Interviewer: The target is non-histone chromosomal protein 6 from Verticillium: MPKAAAKRGAGEKKAKRAKKDPNAPKRGLSAYMFFANEQRENVREENPGISFGQVGKLLGERWKALNEKQRGPYEAKAVADKKRYEDEKAAYNAEAEDDESA

The starting minibinder is: PTPGELMRAILDSLKKVHEEYRRGEAKQSDELIEFALVQLEHEADMVYDAAPDDDEEVARLYREFRKVLKVAKKLVARLGAEHAAERALNQ

The predicted pose of the binder on its target:
Amino acid sequence: MPKAAAKRGAGEKKAKRAKKDPNAPKRGLSAYMFFANEQRENVREENPGISFGQVGKLLGERWKALNEKQRGPYEAKAVADKKRYEDEKAAYNAEAEDDESA
Amino acid sequence: PTPGELMRAILDSLKKVHEEYRRGEAKQSDELIEFALVQLEHEADMVYDAAPDDDEEVARLYREFRKVLKVAKKLVARLGAEHAAERALNQ
Repeated sequence: MPKAAAKRGAGEKKAKRAKKDPNAPKRGLSAYMFFANEQRENVREENPGISFGQVGKLLGERWKALNEKQRGPYEAKAVADKKRYEDEKAAYNAEAEDDESA
Repeated sequence: PTPGELMRAILDSLKKVHEEYRRGEAKQSDELIEFALVQLEHEADMVYDAAPDDDEEVARLYREFRKVLKVAKKLVARLGAEHAAERALNQ
């Protein structure tokens, strides 16, 4: 069974397809997630042996410590990723229509 | 460490964060707890996605992680809203 299906609440797509599609576009990341993905390795390197909970707390603390100027690039990435997701979703739905056309 | 050991560690960290917040022992703000939960979810998802599809231990631990995460998110949302309302009145 695909691992992605296990983490969805009950969210099948409403596209009437019987199976979960691993090719379905992934939702966009938040600004915080772009920051955290960029900094996670640094946090672990600076803190050998740090636990998952401690990494999360430290990344959160660092995110809160940023001012608006420092958050700007991550917010821009989040906006762009939302557009990427919308574009991919539109293309995916168009391709799915071709496959299921009768 | 194995995917099962990683998922166990992530789950234990989530339970600790949730319990500390529930008891009022956390020194972190409501917003900081929300960020920590997002990170724990991300780490759990990565371990789960990388694990073999037939790893029953990882799947079981991940299901438990999702249950605890849901409870923790609801608690943060409820208490966070109460705290935000108080701050707005006392700005």

All structures and binding outcomes discussed here are computed predictions, not measurements.

How does the F35L variant compare with the starting design?

Designer: It is predicted to outperform it, and becomes the baseline. In the binder's second helix, phenylalanine lies against the target's Y32, G60, W63 and K64. Leucine keeps only Y32 and G60, while binder A36 gains contact with target G56. The smaller side chain may let the helix settle closer.

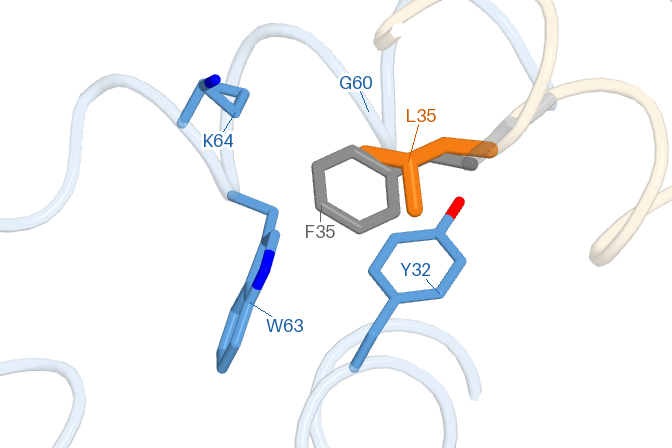
F35L, with the old side chain gray, the new one orange, and target Y32, G60, W63 and K64 blue. Here and below, any dashes link polar atoms that lie close in one sampled model; the description keeps to bonds found in a majority of the models.

Interviewer: What does L35K do to affinity?

Designer: Predicted affinity falls sharply, and no reliable bound arrangement emerges. Leucine's place against target Y32 and G60 probably cannot accommodate a charge.

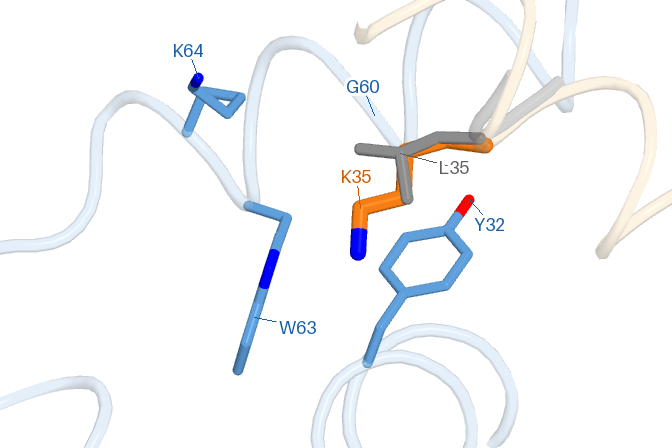
L35K laid onto the baseline pose, near target Y32, G60, W63 and K64.

Interviewer: Is the E43Q variant better, worse or the same?

Designer: Much worse, by prediction. On helix 2, glutamate forms salt bridges with target R40 and R44. Glutamine still touches target R40 and F52 but loses the bridges. Since the side chains are similar in size, the negative charge seems to be what counts.

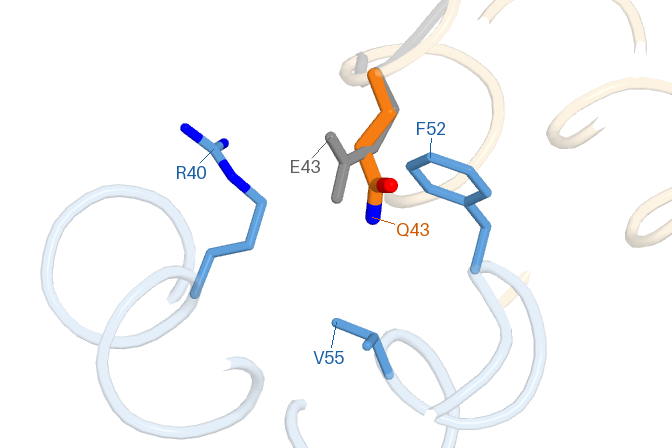
E43Q, with the old binder laid onto the new pose, near target R40, F52 and V55.

Interviewer: Is the binder improved by E20G?

Designer: It appears not; modelled binding worsens greatly, and the binder's placement becomes uncertain. Glycine removes the salt bridge from helix 1 to target K57, and its flexibility may also loosen that helix.

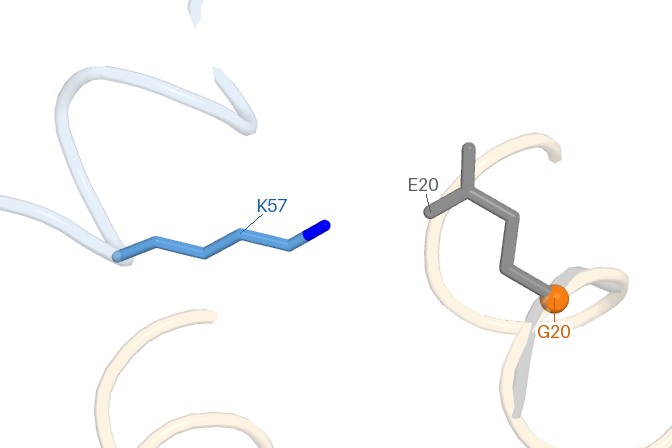
E20G laid onto the baseline pose, near target K57.

Interviewer: Is the L35P variant a weaker or stronger partner?

Designer: Far weaker, the prediction suggests, with no dependable complex. Proline lacks the backbone hydrogen that helical bonding needs, so it probably distorts the stretch facing target Y32 and G60.

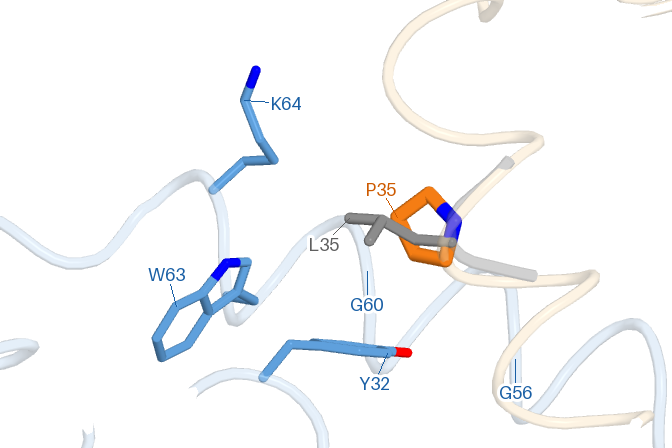
L35P laid onto the baseline pose, near target Y32, G56, G60 and W63.

Interviewer: Does L35I make a better binder?

Designer: No, it is predicted to make a far worse one, with no trustworthy placement. Isoleucine matches leucine in size but branches next to the backbone, which may crowd the close approach to target Y32 and G60. Leucine stays.

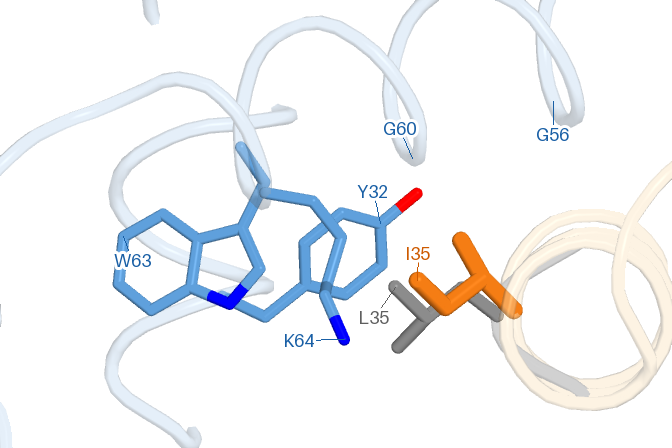
L35I laid onto the baseline pose, near target Y32, G56, G60 and W63.

Interviewer: How does Y48E compare with the baseline?

Designer: It falls far short in predicted affinity, and the complex is uncertain. This helix 2 tyrosine only grazes target R17, so its contacts do not explain the loss.

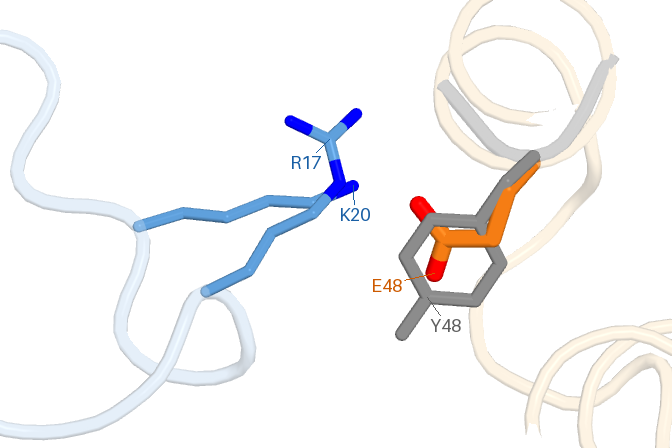
Y48E laid onto the baseline pose, near target R17 and K20.

Interviewer: Describe the change in affinity with Q39Y.

Designer: Predicted affinity rises greatly, and this variant becomes the baseline. Midway along helix 2, glutamine hydrogen-bonds to target R40 and touches G56 and L59. Tyrosine trades that bond for packing against R40, keeps the others and reaches target V55. Its ring plausibly fills this largely nonpolar patch better. Elsewhere, binder A51 gains a backbone hydrogen bond to target K19, while binder A36 leaves target G56.

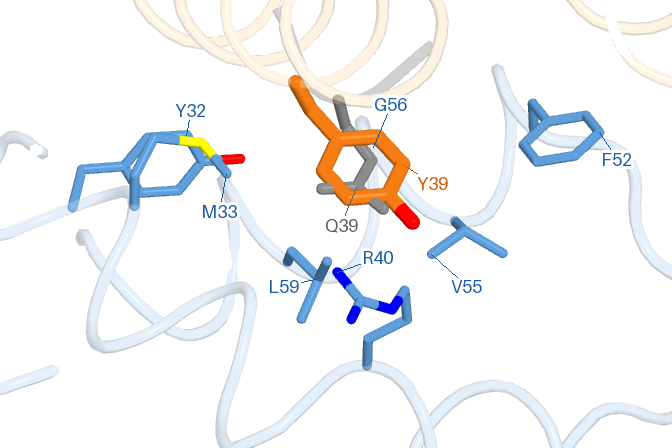
Q39Y among target residues including R40, V55, G56 and L59.

Interviewer: Is H42L better, worse or the same?

Designer: About the same in the prediction, so histidine stays. Either side chain rests on target M33 from helix 2, which may be all this position needs. Binder L35 and Y39 pick up contacts and binder L40 loses target G53, to no clear net effect.

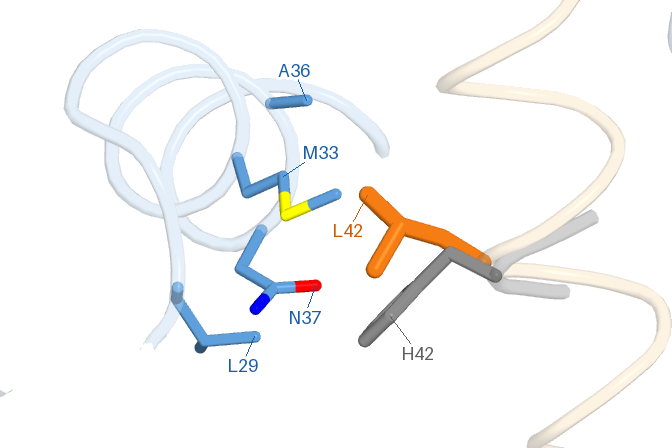
H42L near target L29, M33, A36 and N37.

Interviewer: Is the binder improved by A51S?

Designer: It appears not; predicted binding hardly changes, and alanine remains. This loop residue loses its backbone hydrogen bond to target K19, and serine finds no lasting contact, suggesting that the bond contributes little.

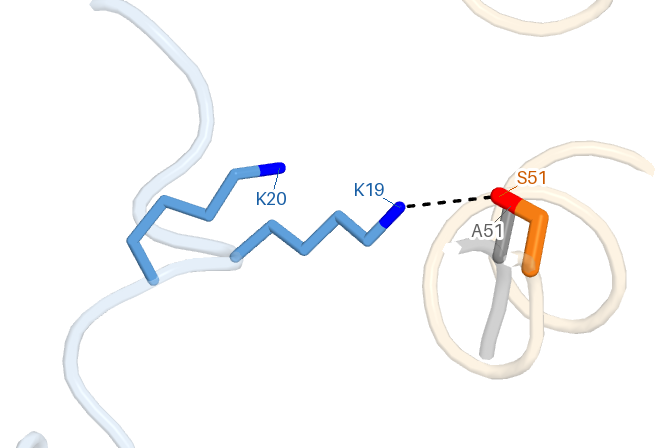
A51S near target K19 and K20.

Interviewer: Is the Y39W variant a weaker or stronger partner?

Designer: Much weaker, as modelled. Tryptophan keeps tyrosine's contacts and adds the target's M33, A36 and N37. Touching more need not mean fitting better: the larger ring may overfill a space that suits tyrosine.

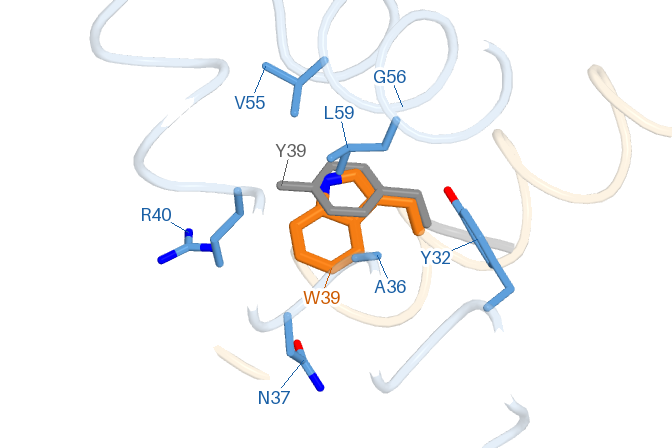
Y39W among target residues including A36, N37, R40, V55 and L59.

Interviewer: Do S13D and V38E together make a better binder?

Designer: No, it is predicted to be about the same, and the baseline stands. On helix 1, serine touches target F52 and hydrogen-bonds to the backbone of G53; aspartate bonds to both backbones and shifts its packing to G53. On helix 2, glutamate keeps valine's contacts with target Y32 and M33 and adds a hydrogen bond to target S30. The new bonds may only repay the cost of drawing charged groups out of water.

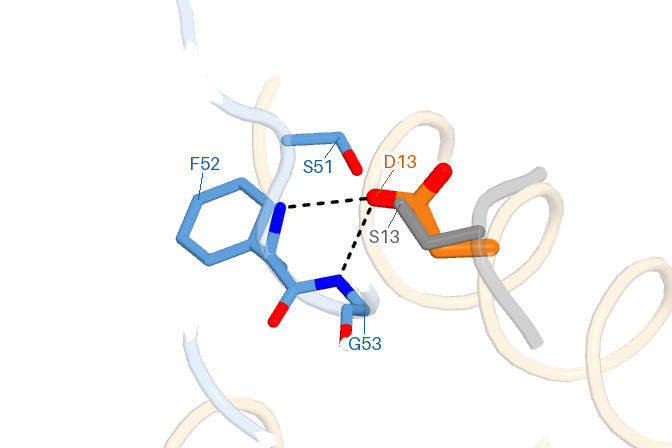
S13D near target S51, F52 and G53.

Interviewer: How does the variant with L40S and A51W compare with the baseline?

Designer: It is predicted to fall far short. On helix 2, leucine covers target F52 and G53, whereas serine merely brushes F52. The loop tryptophan loses the bond to target K19 and finds no stable partner. Binder L35 and Y39 gain contacts, but helix 1 loses several, including E20's salt bridge to target K57. I suspect the lost nonpolar cover, though neither replacement is tested alone.

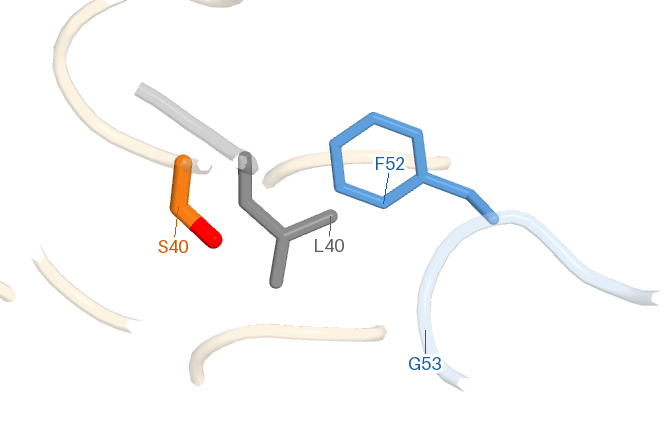
L40S near target F52 and G53.

Interviewer: What happens to affinity with Y48I?

Designer: Predicted affinity holds roughly steady, and tyrosine stays. In the current baseline it rests against target K19 and shares a backbone hydrogen bond with it. Isoleucine keeps no persistent contact, which again suggests that K19 adds little.

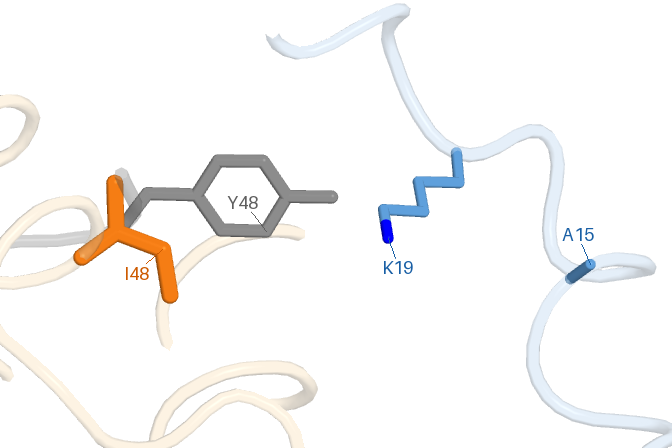
Y48I near target A15 and K19.

Interviewer: Is A9F with D53G better, worse or the same?

Designer: Much the same, as computed, so neither is kept. On helix 1, phenylalanine touches target F52 just as alanine does. In the loop, aspartate only skims target K19, and glycine has no regular partner. Binder L35 gains a backbone hydrogen bond to target Y32, while binder A51 loses its own to K19.

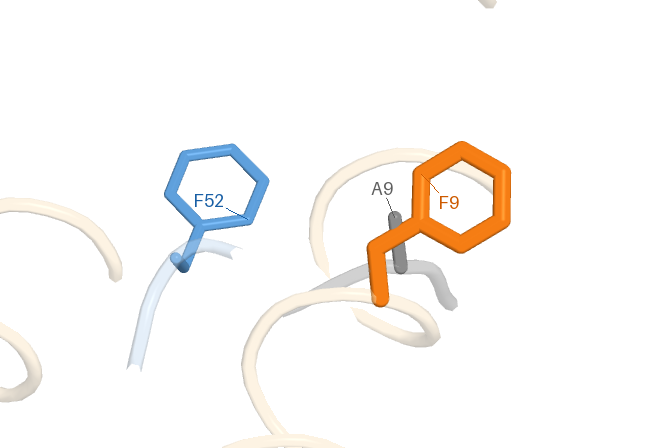
A9F beside target F52.

Interviewer: Is the binder improved by A9E with Y48V?

Designer: It appears not; modelled binding is nearly unchanged, and the baseline remains. Glutamate still meets target F52, so position 9 seems to accept quite different side chains. Valine gives up tyrosine's contacts with target K19, and binder A51 loses its bond there too, at no evident cost.

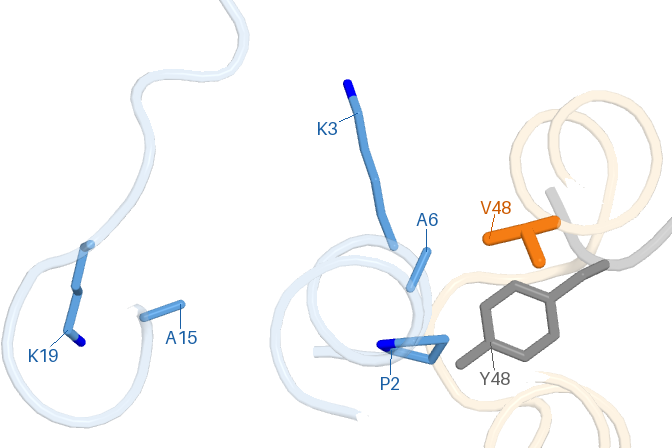
Y48V near target residues including A6, A15 and K19.

Interviewer: Is the variant with L32V and V38E a weaker or stronger partner?

Designer: Stronger, by prediction, and both replacements join the baseline. Early in helix 2, leucine lies against target G60, E61 and K64; valine keeps G60 and E61 and exchanges K64 for K57. Glutamate at 38 again holds on to target Y32 and M33 and adds a hydrogen bond to S30. Binder Q28 reaches target E61, and binder L35 gains target W63 and a backbone hydrogen bond to Y32, though binder E31 loses its salt bridge with target K64. The shorter valine may let the helix seat more snugly. V38E brings no gain alongside S13D, which hints at a role for L32V, but no variant separates the two.

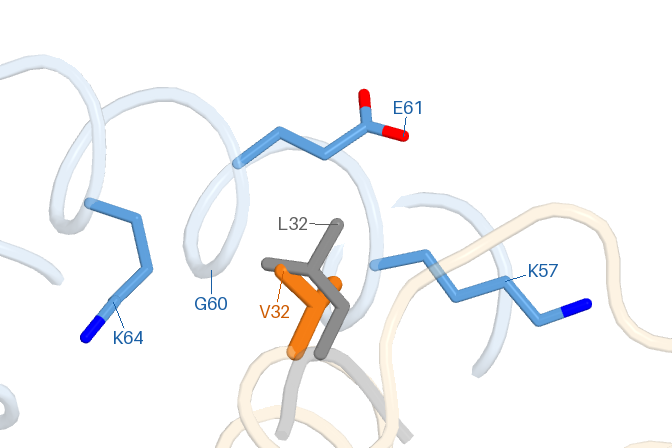
L32V near target K57, G60, E61 and K64.

Interviewer: Which design is best overall?

Designer: That last variant, carrying L32V, F35L, V38E and Q39Y. It is predicted to bind far better than the starting design, and its interface is modelled with confidence. Its sequence is: PTPGELMRAILDSLKKVHEEYRRGEAKQSDEVIELALEYLEHEADMVYDAAPDDDEEVARLYREFRKVLKVAKKLVARLGAEHAAERALNQ

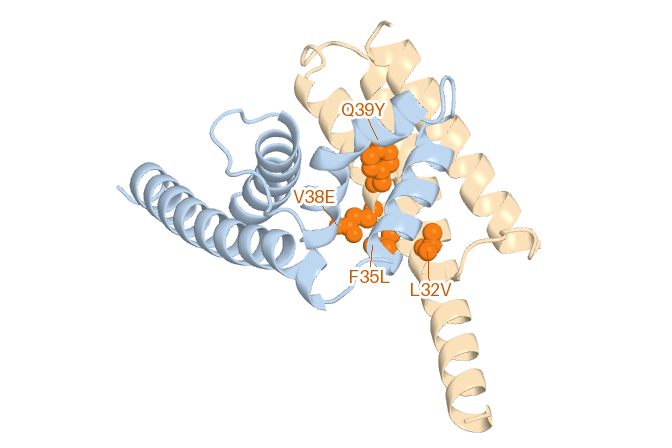
The final complex, with the target pale blue, the binder pale orange and the side chains that differ from the start as orange spheres.

Interviewer: What does this target want from a binder?

Designer: The predictions favor a helix with closely fitted, largely nonpolar side chains at its center. That means leucine at binder position 35 against target Y32 and G60, and tyrosine at 39 against target R40, V55, G56 and L59. Leucine at 40 over target F52 and G53 probably matters too, and valine at 32 with glutamate at 38 is favored as a pair. Around this core, the target's positive charges call for acidic partners: binder E20 for target K57 and binder E43 for target R40.

Binder positions 9, 13 and 42 appear tolerant of the replacements tried, and contacts with target K19 seem dispensable. Position 48 accepts isoleucine or valine, although glutamate fares badly there on an earlier baseline. The predictions argue against removing the acid at 20 or 43, against lysine, proline or isoleucine at 35, and probably against a small polar residue at 40. They also disfavor extra bulk in the core, where phenylalanine at 35 and tryptophan at 39 touch more of the target yet rank below smaller side chains.